# Point mutations in a nanobody designed against a Leifsonia xyli A/B barrel protein

The starting design was a 125-residue nanobody (VHH), modelled with its CDR2 and CDR3 loops against a mostly helical surface of the stress-response A/B barrel domain-containing protein from Leifsonia xyli subsp. xyli. All structures and binding changes described here were computed, and none was measured experimentally.

Target sequence: MTIRHVVMLKLATEDPSERAEQVARIKAGIESLPAVVPEILSFEVGINALFSGENHDVVLIGDFADAEALQRYVDAPAHREIAGYIRTVVRGRSAVDFEL

Starting nanobody, numbered sequentially along the chain: QVQLVESGGGSVQAGGSLRLSCAASGNVSSLKKMGWFRQGPGKEREGVASISLRFGVTYYTDSVKGRFTISQDNAKNTIYLQMNSLKPEDTAMYFCAGFRSIYGDPDLPEDVDYWGRGTQVTVSS

Predicted structure:
Amino acid sequence: MTIRHVVMLKLATEDPSERAEQVARIKAGIESLPAVVPEILSFEVGINALFSGENHDVVLIGDFADAEALQRYVDAPAHREIAGYIRTVVRGRSAVDFEL
Amino acid sequence: QVQLVESGGGSVQAGGSLRLSCAASGNVSSLKKMGWFRQGPGKEREGVASISLRFGVTYYTDSVKGRFTISQDNAKNTIYLQMNSLKPEDTAMYFCAGFRSIYGDPDLPEDVDYWGRGTQVTVSS
Repeated sequence: MTIRHVVMLKLATEDPSERAEQVARIKAGIESLPAVVPEILSFEVGINALFSGENHDVVLIGDFADAEALQRYVDAPAHREIAGYIRTVVRGRSAVDFEL
Repeated sequence: QVQLVESGGGSVQAGGSLRLSCAASGNVSSLKKMGWFRQGPGKEREGVASISLRFGVTYYTDSVKGRFTISQDNAKNTIYLQMNSLKPEDTAMYFCAGFRSIYGDPDLPEDVDYWGRGTQVTVSS
């Protein structure tokens, strides 16, 4: 069963300039993954456009063939590199993984 | 709490094989991933291999790919590391590692929630 992986990130910084830079780097890093992680069937990155401060700042939405493919993606070196950066700049992370 | 107990270390000549075991006890249902790290003399602890316990998905660091195989026996709450074609640079204390999260990074010691005491592997030329 295809798994849809949805992750929302809340950045730690309250400086709008810093937030924009960090969001851009997260988006670029995530969007580079499909080229090197074949388990990713599709990936979308959304940047929050409204209600900054109340809403989370970034959403990523990815599809995977099954839970095993998702686990391989989680463990892939390219993913772990961008995840390492994300851990340095976020204060909150929410996720839902559901079957399509 | 989870306790991890390694066994199977020892001395072997280059080109030889060893098989490590790590048995988990305690609140084992909290574990999502297990793996192996190693620490050579004067070096930092580095990742070797990991396995997700529910799905059996494995990861290996580049230096051991093709030579080492991680596996599990779910009925015994035990993982194994089969080490073939051993080299002197594989000499290290080998530590069993337990992760409570599927997102635990198998190359980062700081992501490990539970450590074993370690078992020594010595590969002589």

In CDR1, K33 formed a salt bridge with target D75. In CDR2, S52 lay against target Q71, F55 against A67 and E68, and V57 against E68, Q71 and R72, while Y59 touched and hydrogen-bonded to R80. In CDR3, I102 made a backbone hydrogen bond to target Q71, and Y103 rested on V74 and the strand residue R93, also hydrogen-bonding to the latter. Nanobody P106 contacted target R80, D105 and D107 formed salt bridges with that arginine, and D111 paired with target R87.

Each mutant was made from, and compared with, the best design up to that point, called the baseline.

## 1. Position 106, P to R

The mutation was P to R at position 106, where the CDR3 proline lay against target R80. The mutant came out behind in the prediction and was not kept. It could not be placed reliably on the target. Adding positive charge beside R80, or losing the proline's restraint on the loop, may have been responsible.

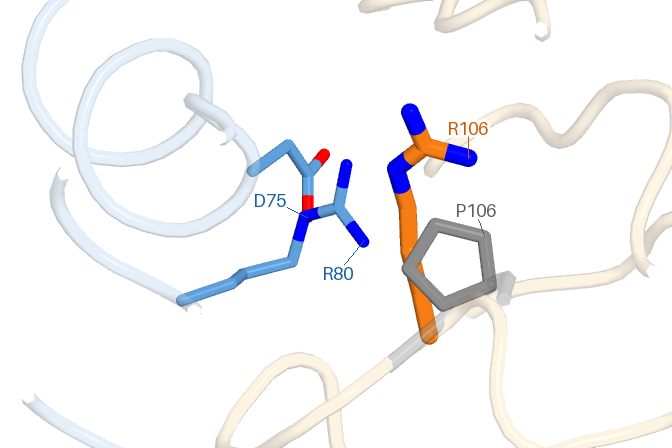
P to R at position 106, overlaid on the earlier design's pose near target D75 and R80, with the old side chain gray, the new one orange and target residues blue. These views use one predicted model apiece and draw its polar contacts as dashes; some don't hold up in repeat predictions, and the text doesn't count them.

## 2. Position 108, L to Y

CDR3 residue L108 only grazed target R87 before the change of L to Y at position 108. The result was a predicted gain, and this mutant became the baseline. The tyrosine settled against R87, probably because an aromatic ring offers a broad, favorable surface to an arginine side chain. In CDR2, F55 picked up a contact with target Q71, and V57 lost its contact with E68.

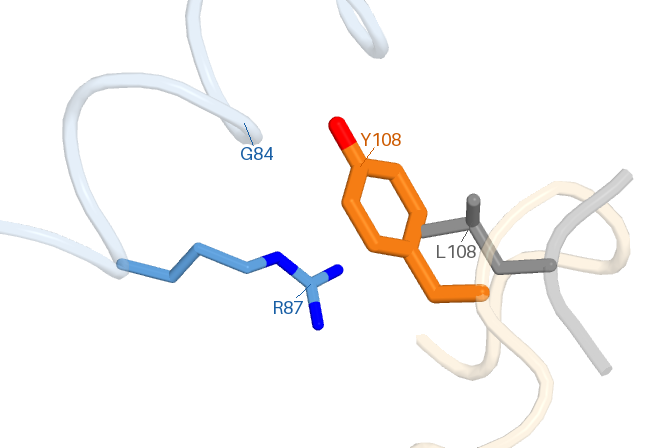
L to Y at position 108, shown with target G84 and R87.

## 3. Position 57, V to I

In CDR2, V to I at position 57 lengthened a side chain that rested on target Q71 and R72. The mutant was predicted to bind more tightly and became the baseline, now carrying I57 and Y108. Isoleucine kept the same partners, while nanobody S52 lost its packing against Q71. The extra methylene may have fitted better along the nonpolar stems of these target side chains, although no new contact accounted for the gain.

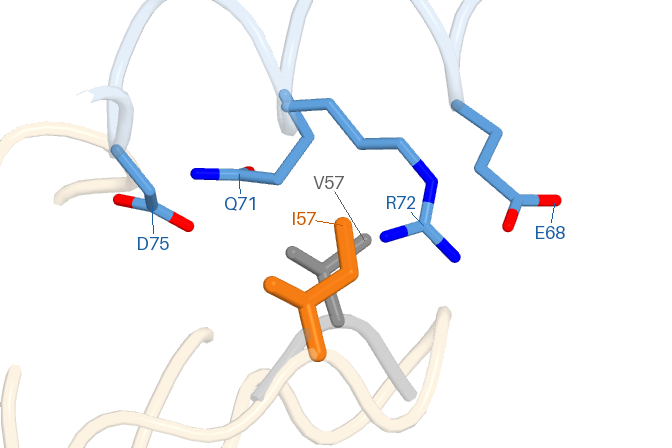
V to I at position 57, shown with target E68, Q71, R72 and D75.

## 4. Position 108, Y to L

With I57 in place, Y to L at position 108 restored the original residue where the tyrosine had lain against target R87. A large loss was predicted, and Y108 stayed. Leucine again made only marginal contact with R87, supporting the inference that the ring's coverage of this arginine mattered.

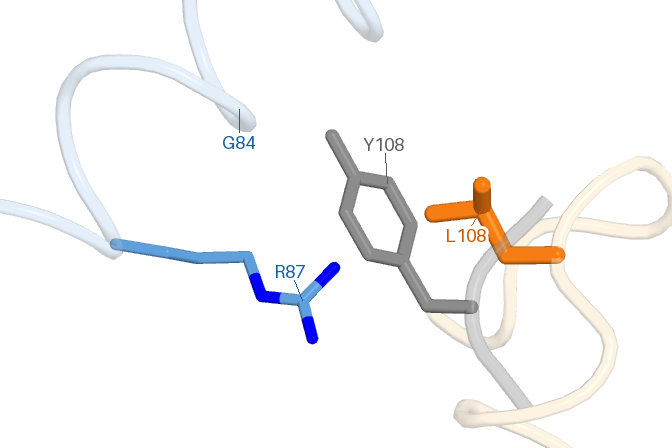
Y to L at position 108, shown with target G84 and R87.

## 5. Position 103, Y to F

Y to F at position 103 removed the hydroxyl from a CDR3 residue that contacted target V74 and R93 and hydrogen-bonded to R93. This was expected to reduce affinity sharply, so the baseline was unchanged. Phenylalanine still lay against both residues but lacked the hydrogen bond. That bond therefore appeared to be an important anchor that ring packing could not replace.

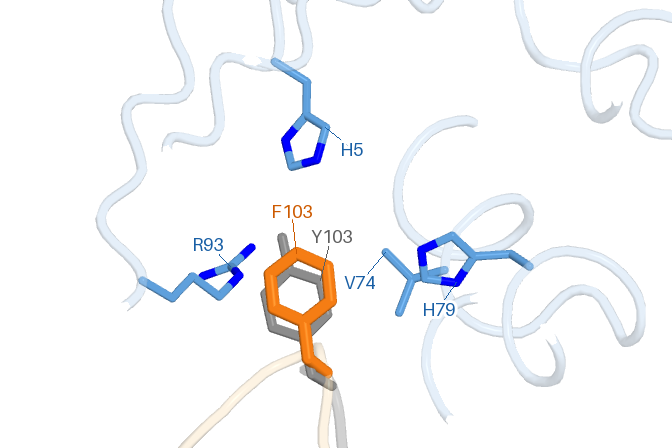
Y to F at position 103, shown with target H5, V74, H79 and R93.

## 6. Position 108, Y to F

The same substitution, Y to F at position 108, was applied to the tyrosine resting on target R87. It was predicted to be deleterious, though less so than leucine, and was set aside. Phenylalanine preserved the contact with R87. The hydroxyl may have added useful polarity beside the charged arginine, but the contacts did not reveal a specific role for it.

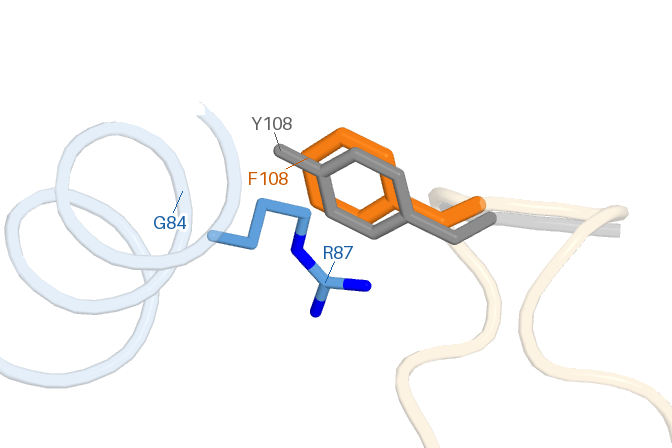
Y to F at position 108, shown with target G84 and R87.

## 7. Position 103, Y to T

Y to T at position 103 put a short, hydroxyl-bearing side chain in place of the tyrosine that touched target V74 and hydrogen-bonded to R93. The mutant fell far behind in the prediction and was dropped. No dependable binding arrangement emerged. Taken with the phenylalanine result, this suggested that the site needed a hydroxyl held out at the end of a ring, beyond the reach of threonine.

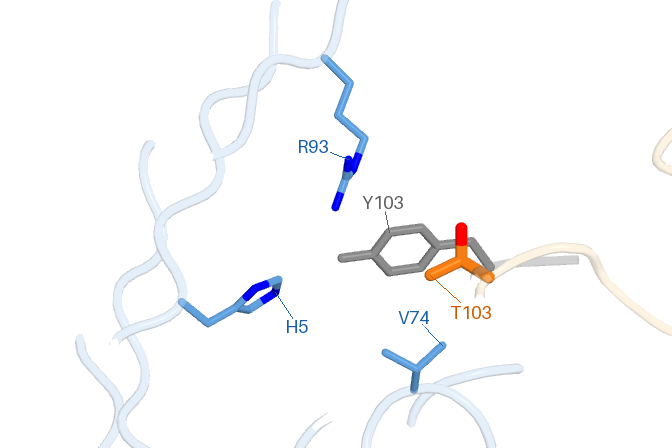
Y to T at position 103, overlaid on the earlier design's pose near target H5, V74 and R93.

## 8. Position 59, Y to S

In the baseline, CDR2 residue Y59 lay against target R80, without its initial hydrogen bond. Changing Y to S at position 59 was predicted to be neutral and was not carried forward. Serine hydrogen-bonded to R80, and nanobody P106 regained contact with that arginine. These interactions may have offset the missing ring, which seemed dispensable here.

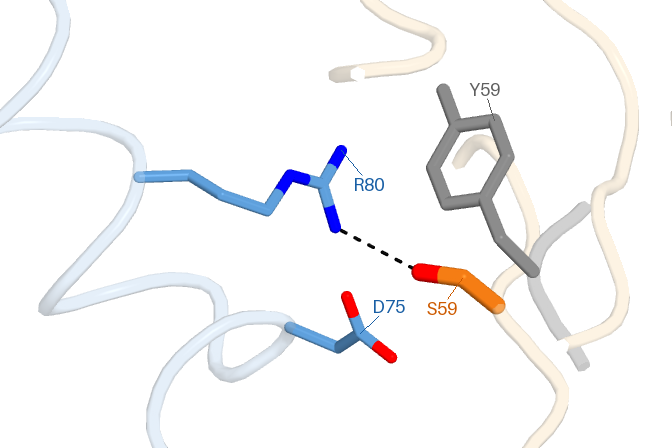
Y to S at position 59, shown with target D75 and R80.

## 9. Position 55, F to D

F to D at position 55 replaced the CDR2 ring that covered target A67, E68 and Q71. The prediction was a heavy loss, and F55 was retained. The model of the complex was too uncertain to assign contacts. Aspartate presumably gave up a broad nonpolar surface while bringing negative charge close to E68.

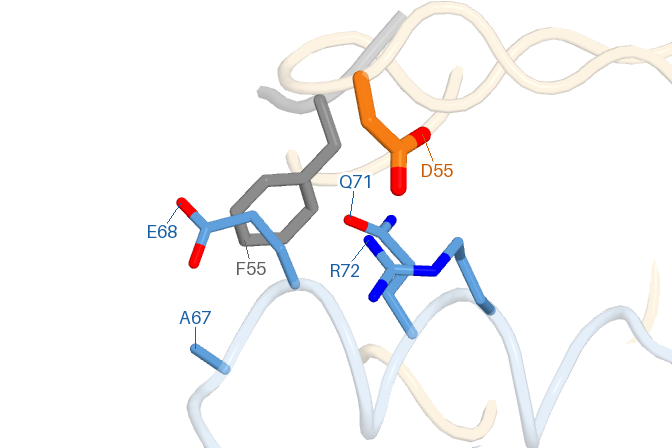
F to D at position 55, shown with target A67, E68, Q71 and R72.

## 10. Position 108, Y to G

Y to G at position 108 deleted the side chain that lay against target R87. The mutant was predicted to bind much more weakly and was discarded. Its placement on the target was unreliable. Glycine left nothing to cover the arginine and may also have made CDR3 more flexible.

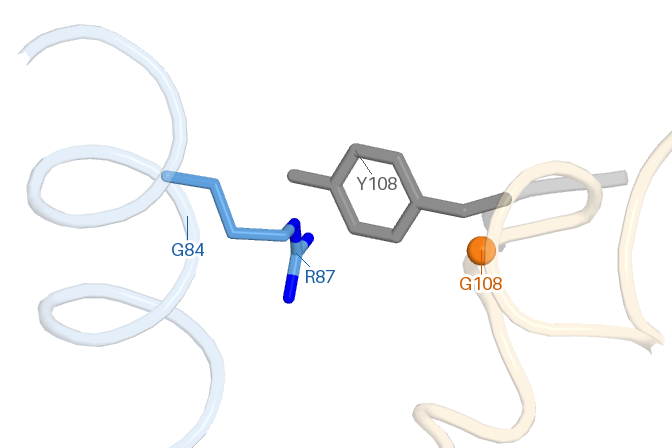
Y to G at position 108, shown with target G84 and R87.

## 11. Position 111, D to E

D to E at position 111 extended the CDR3 acid that formed a salt bridge with target R87. Predicted binding was essentially unchanged, and D111 remained. Glutamate kept the bridge and also packed against R87, while nanobody Y103 gained a backbone hydrogen bond to the same residue. Either acid apparently reached the arginine well enough, and the added contacts brought no evident benefit.

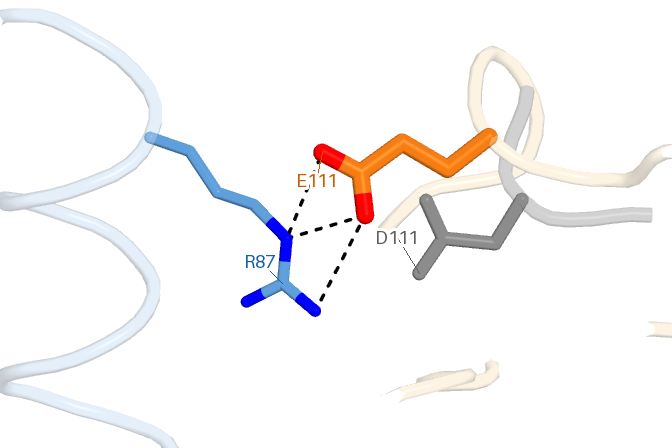
D to E at position 111, shown with target R87.

## 12. Position 52, S to N

S52 in CDR2 now only brushed target Q71, and S to N at position 52 gave it a larger polar side chain. This was expected to reduce affinity and was not adopted. Asparagine pressed against Q71, and nanobody P106 made contact with target R80. The extra contacts did not explain the loss, although the amide may have been awkward to accommodate.

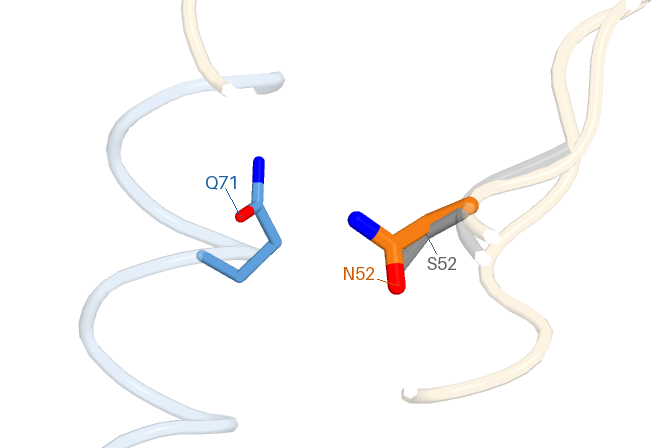
S to N at position 52, shown with target Q71.

## 13. Position 59, Y to L

Y to L at position 59 exchanged the ring resting on target R80 for a branched aliphatic side chain. A large gain was predicted, and L59 joined I57 and Y108 in the new baseline. Leucine packed against target D75 as well as R80. Since serine had merely matched tyrosine, removing the ring seemed an insufficient explanation. More likely, leucine had a suitable size and shape to fit against both target side chains.

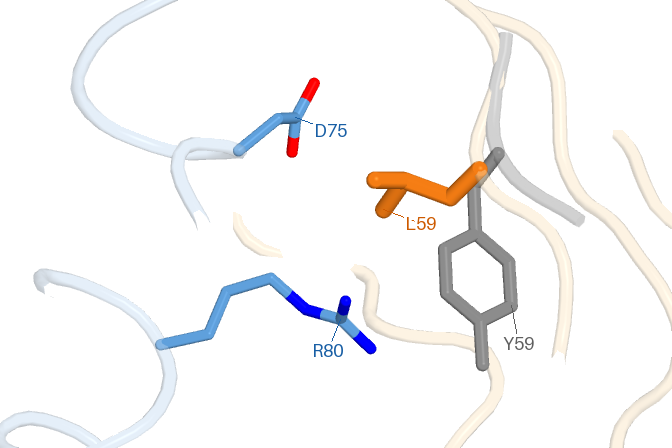
Y to L at position 59, shown with target D75 and R80.

## 14. Position 104, G to R

G to R at position 104 altered a CDR3 residue with no persistent target contact. The mutation was predicted to be strongly deleterious and was rejected. Arginine found no stable partner either. Its neighbors I102 and Y103 gained packing against target Q71 and H5, respectively, but lost their hydrogen bonds to Q71 and R93. Glycine probably permitted the loop conformation on which those bonds depended.

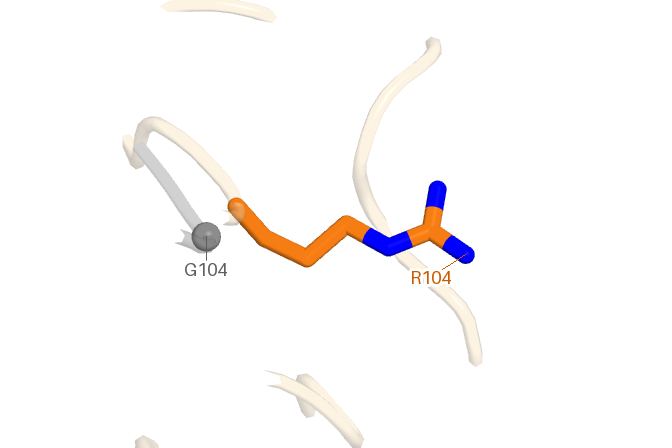
R in place of G at position 104, with no target residue near enough to be drawn.

## 15. Position 54, R to Y

R to Y at position 54 changed a CDR2 residue that made only glancing contact with target A67. The mutant came out behind in the prediction, so R54 stayed. Tyrosine made no lasting contact with the target. Losing positive charge in the vicinity of target E68 was a possible cause, but the contacts offered no clear explanation.

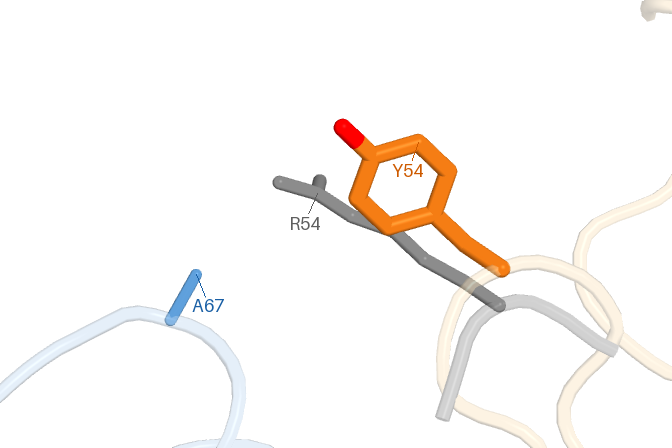
R to Y at position 54, shown with target A67.

## 16. Position 105, D to Q

D to Q at position 105 neutralized a CDR3 residue that formed a salt bridge with target R80. This gave a predicted loss and left the baseline as it was. Glutamine lay against R80 and hydrogen-bonded to target D75 and the backbone of V74. These neutral interactions apparently did not make up for the charge pair.

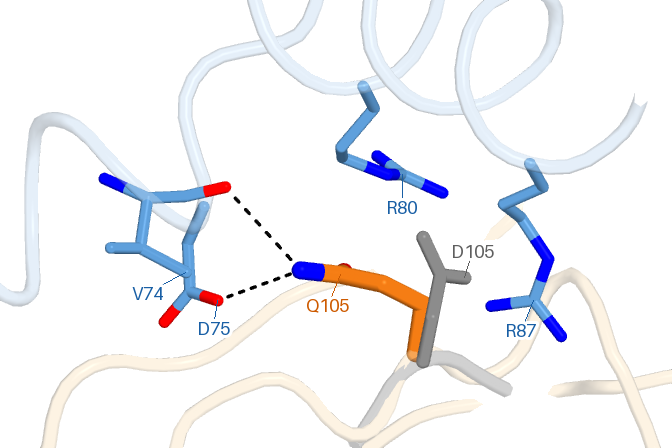
D to Q at position 105, shown with target V74, D75, R80 and R87.

## 17. Position 105, D to R

D to R at position 105 reversed the charge of the same partner of target R80. Affinity was expected to drop steeply, and the aspartate was kept. The new arginine lay against target R87, bringing like charges together, while nanobody L59 lost contact with R80 and Y108 with R87. Repulsion and disturbed packing probably compounded the loss of the salt bridge.

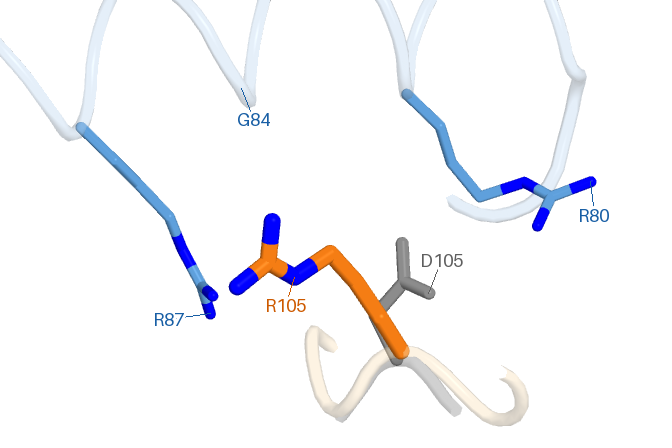
D to R at position 105, shown with target R80, G84 and R87.

## 18. Position 102, I to V

I to V at position 102 shortened the CDR3 residue that made a backbone hydrogen bond to target Q71. The mutant was level with the baseline in the prediction, and I102 was retained. Valine preserved the bond, as would be expected for an interaction that did not directly involve the trimmed side chain.

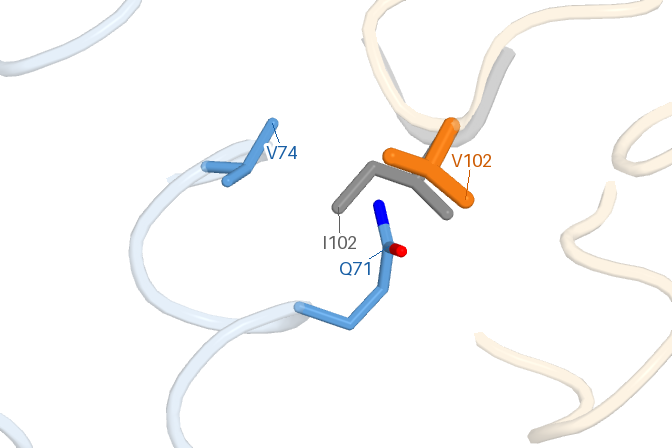
I to V at position 102, shown with target Q71 and V74.

## 19. Position 108, Y to R

Y to R at position 108 substituted a long, charged side chain for the ring on target R87. The mutant was predicted to bind more weakly and was not kept. Arginine still packed against R87, but at the cost of placing positive charges close together. Preserved packing may explain why the loss was smaller than with leucine or glycine.

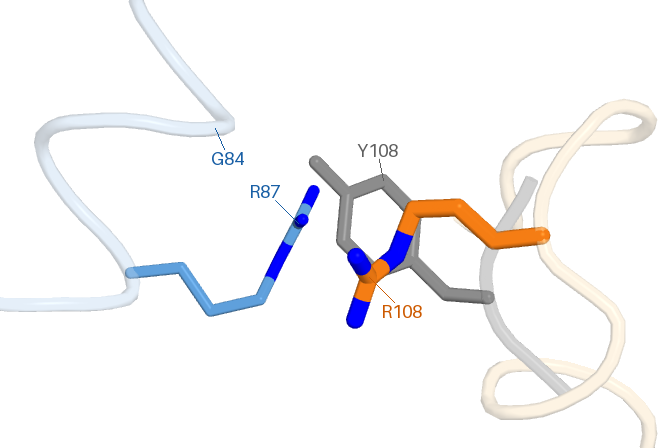
Y to R at position 108, shown with target G84 and R87.

## Final design and target preferences

The best design overall was mutant 13, which combined L to Y at position 108, V to I at position 57 and Y to L at position 59. It came out far ahead of the starting nanobody in the prediction, with a confidently modelled interface.

Final sequence: QVQLVESGGGSVQAGGSLRLSCAASGNVSSLKKMGWFRQGPGKEREGVASISLRFGITLYTDSVKGRFTISQDNAKNTIYLQMNSLKPEDTAMYFCAGFRSIYGDPDYPEDVDYWGRGTQVTVSS

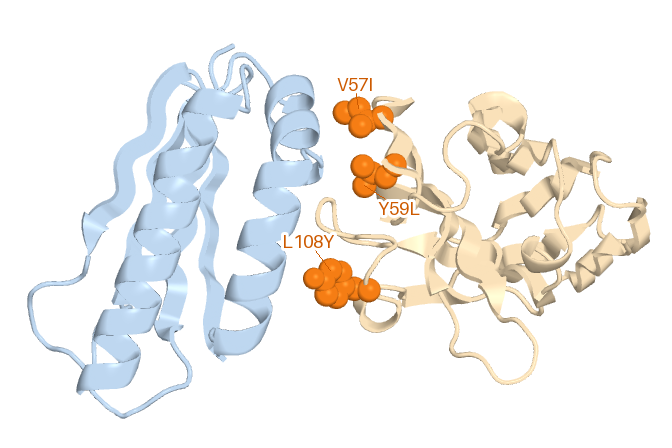
The whole final complex, with the target pale blue, the nanobody pale orange and the side chains that differ from the start as orange spheres.

Along the target's helical surface, the predictions favored nonpolar CDR2 side chains: F55 over A67, E68 and Q71, I57 over Q71, R72 and D75, and L59 against D75 and R80. Nanobody K33 also paired with D75, although it was never varied.

For the target's arginines, the predictions favored tyrosines and acids in CDR3. Position 103 needed both the ring and the hydroxyl of tyrosine to engage V74 and R93, and tyrosine was the best residue tried at position 108 against R87. Negative charge was preferred at position 105 opposite R80, where the untested D107 also formed a salt bridge. Either acid served at position 111 opposite R87, and either isoleucine or valine supported the backbone bond from position 102 to Q71.

The predictions argued against arginine at nanobody positions 105, 106 and 108, near the target's own positive charges, and against aspartate at position 55 near E68. They also favored leaving S52, R54 and G104 alone, even though these residues made little or no direct contact with the target.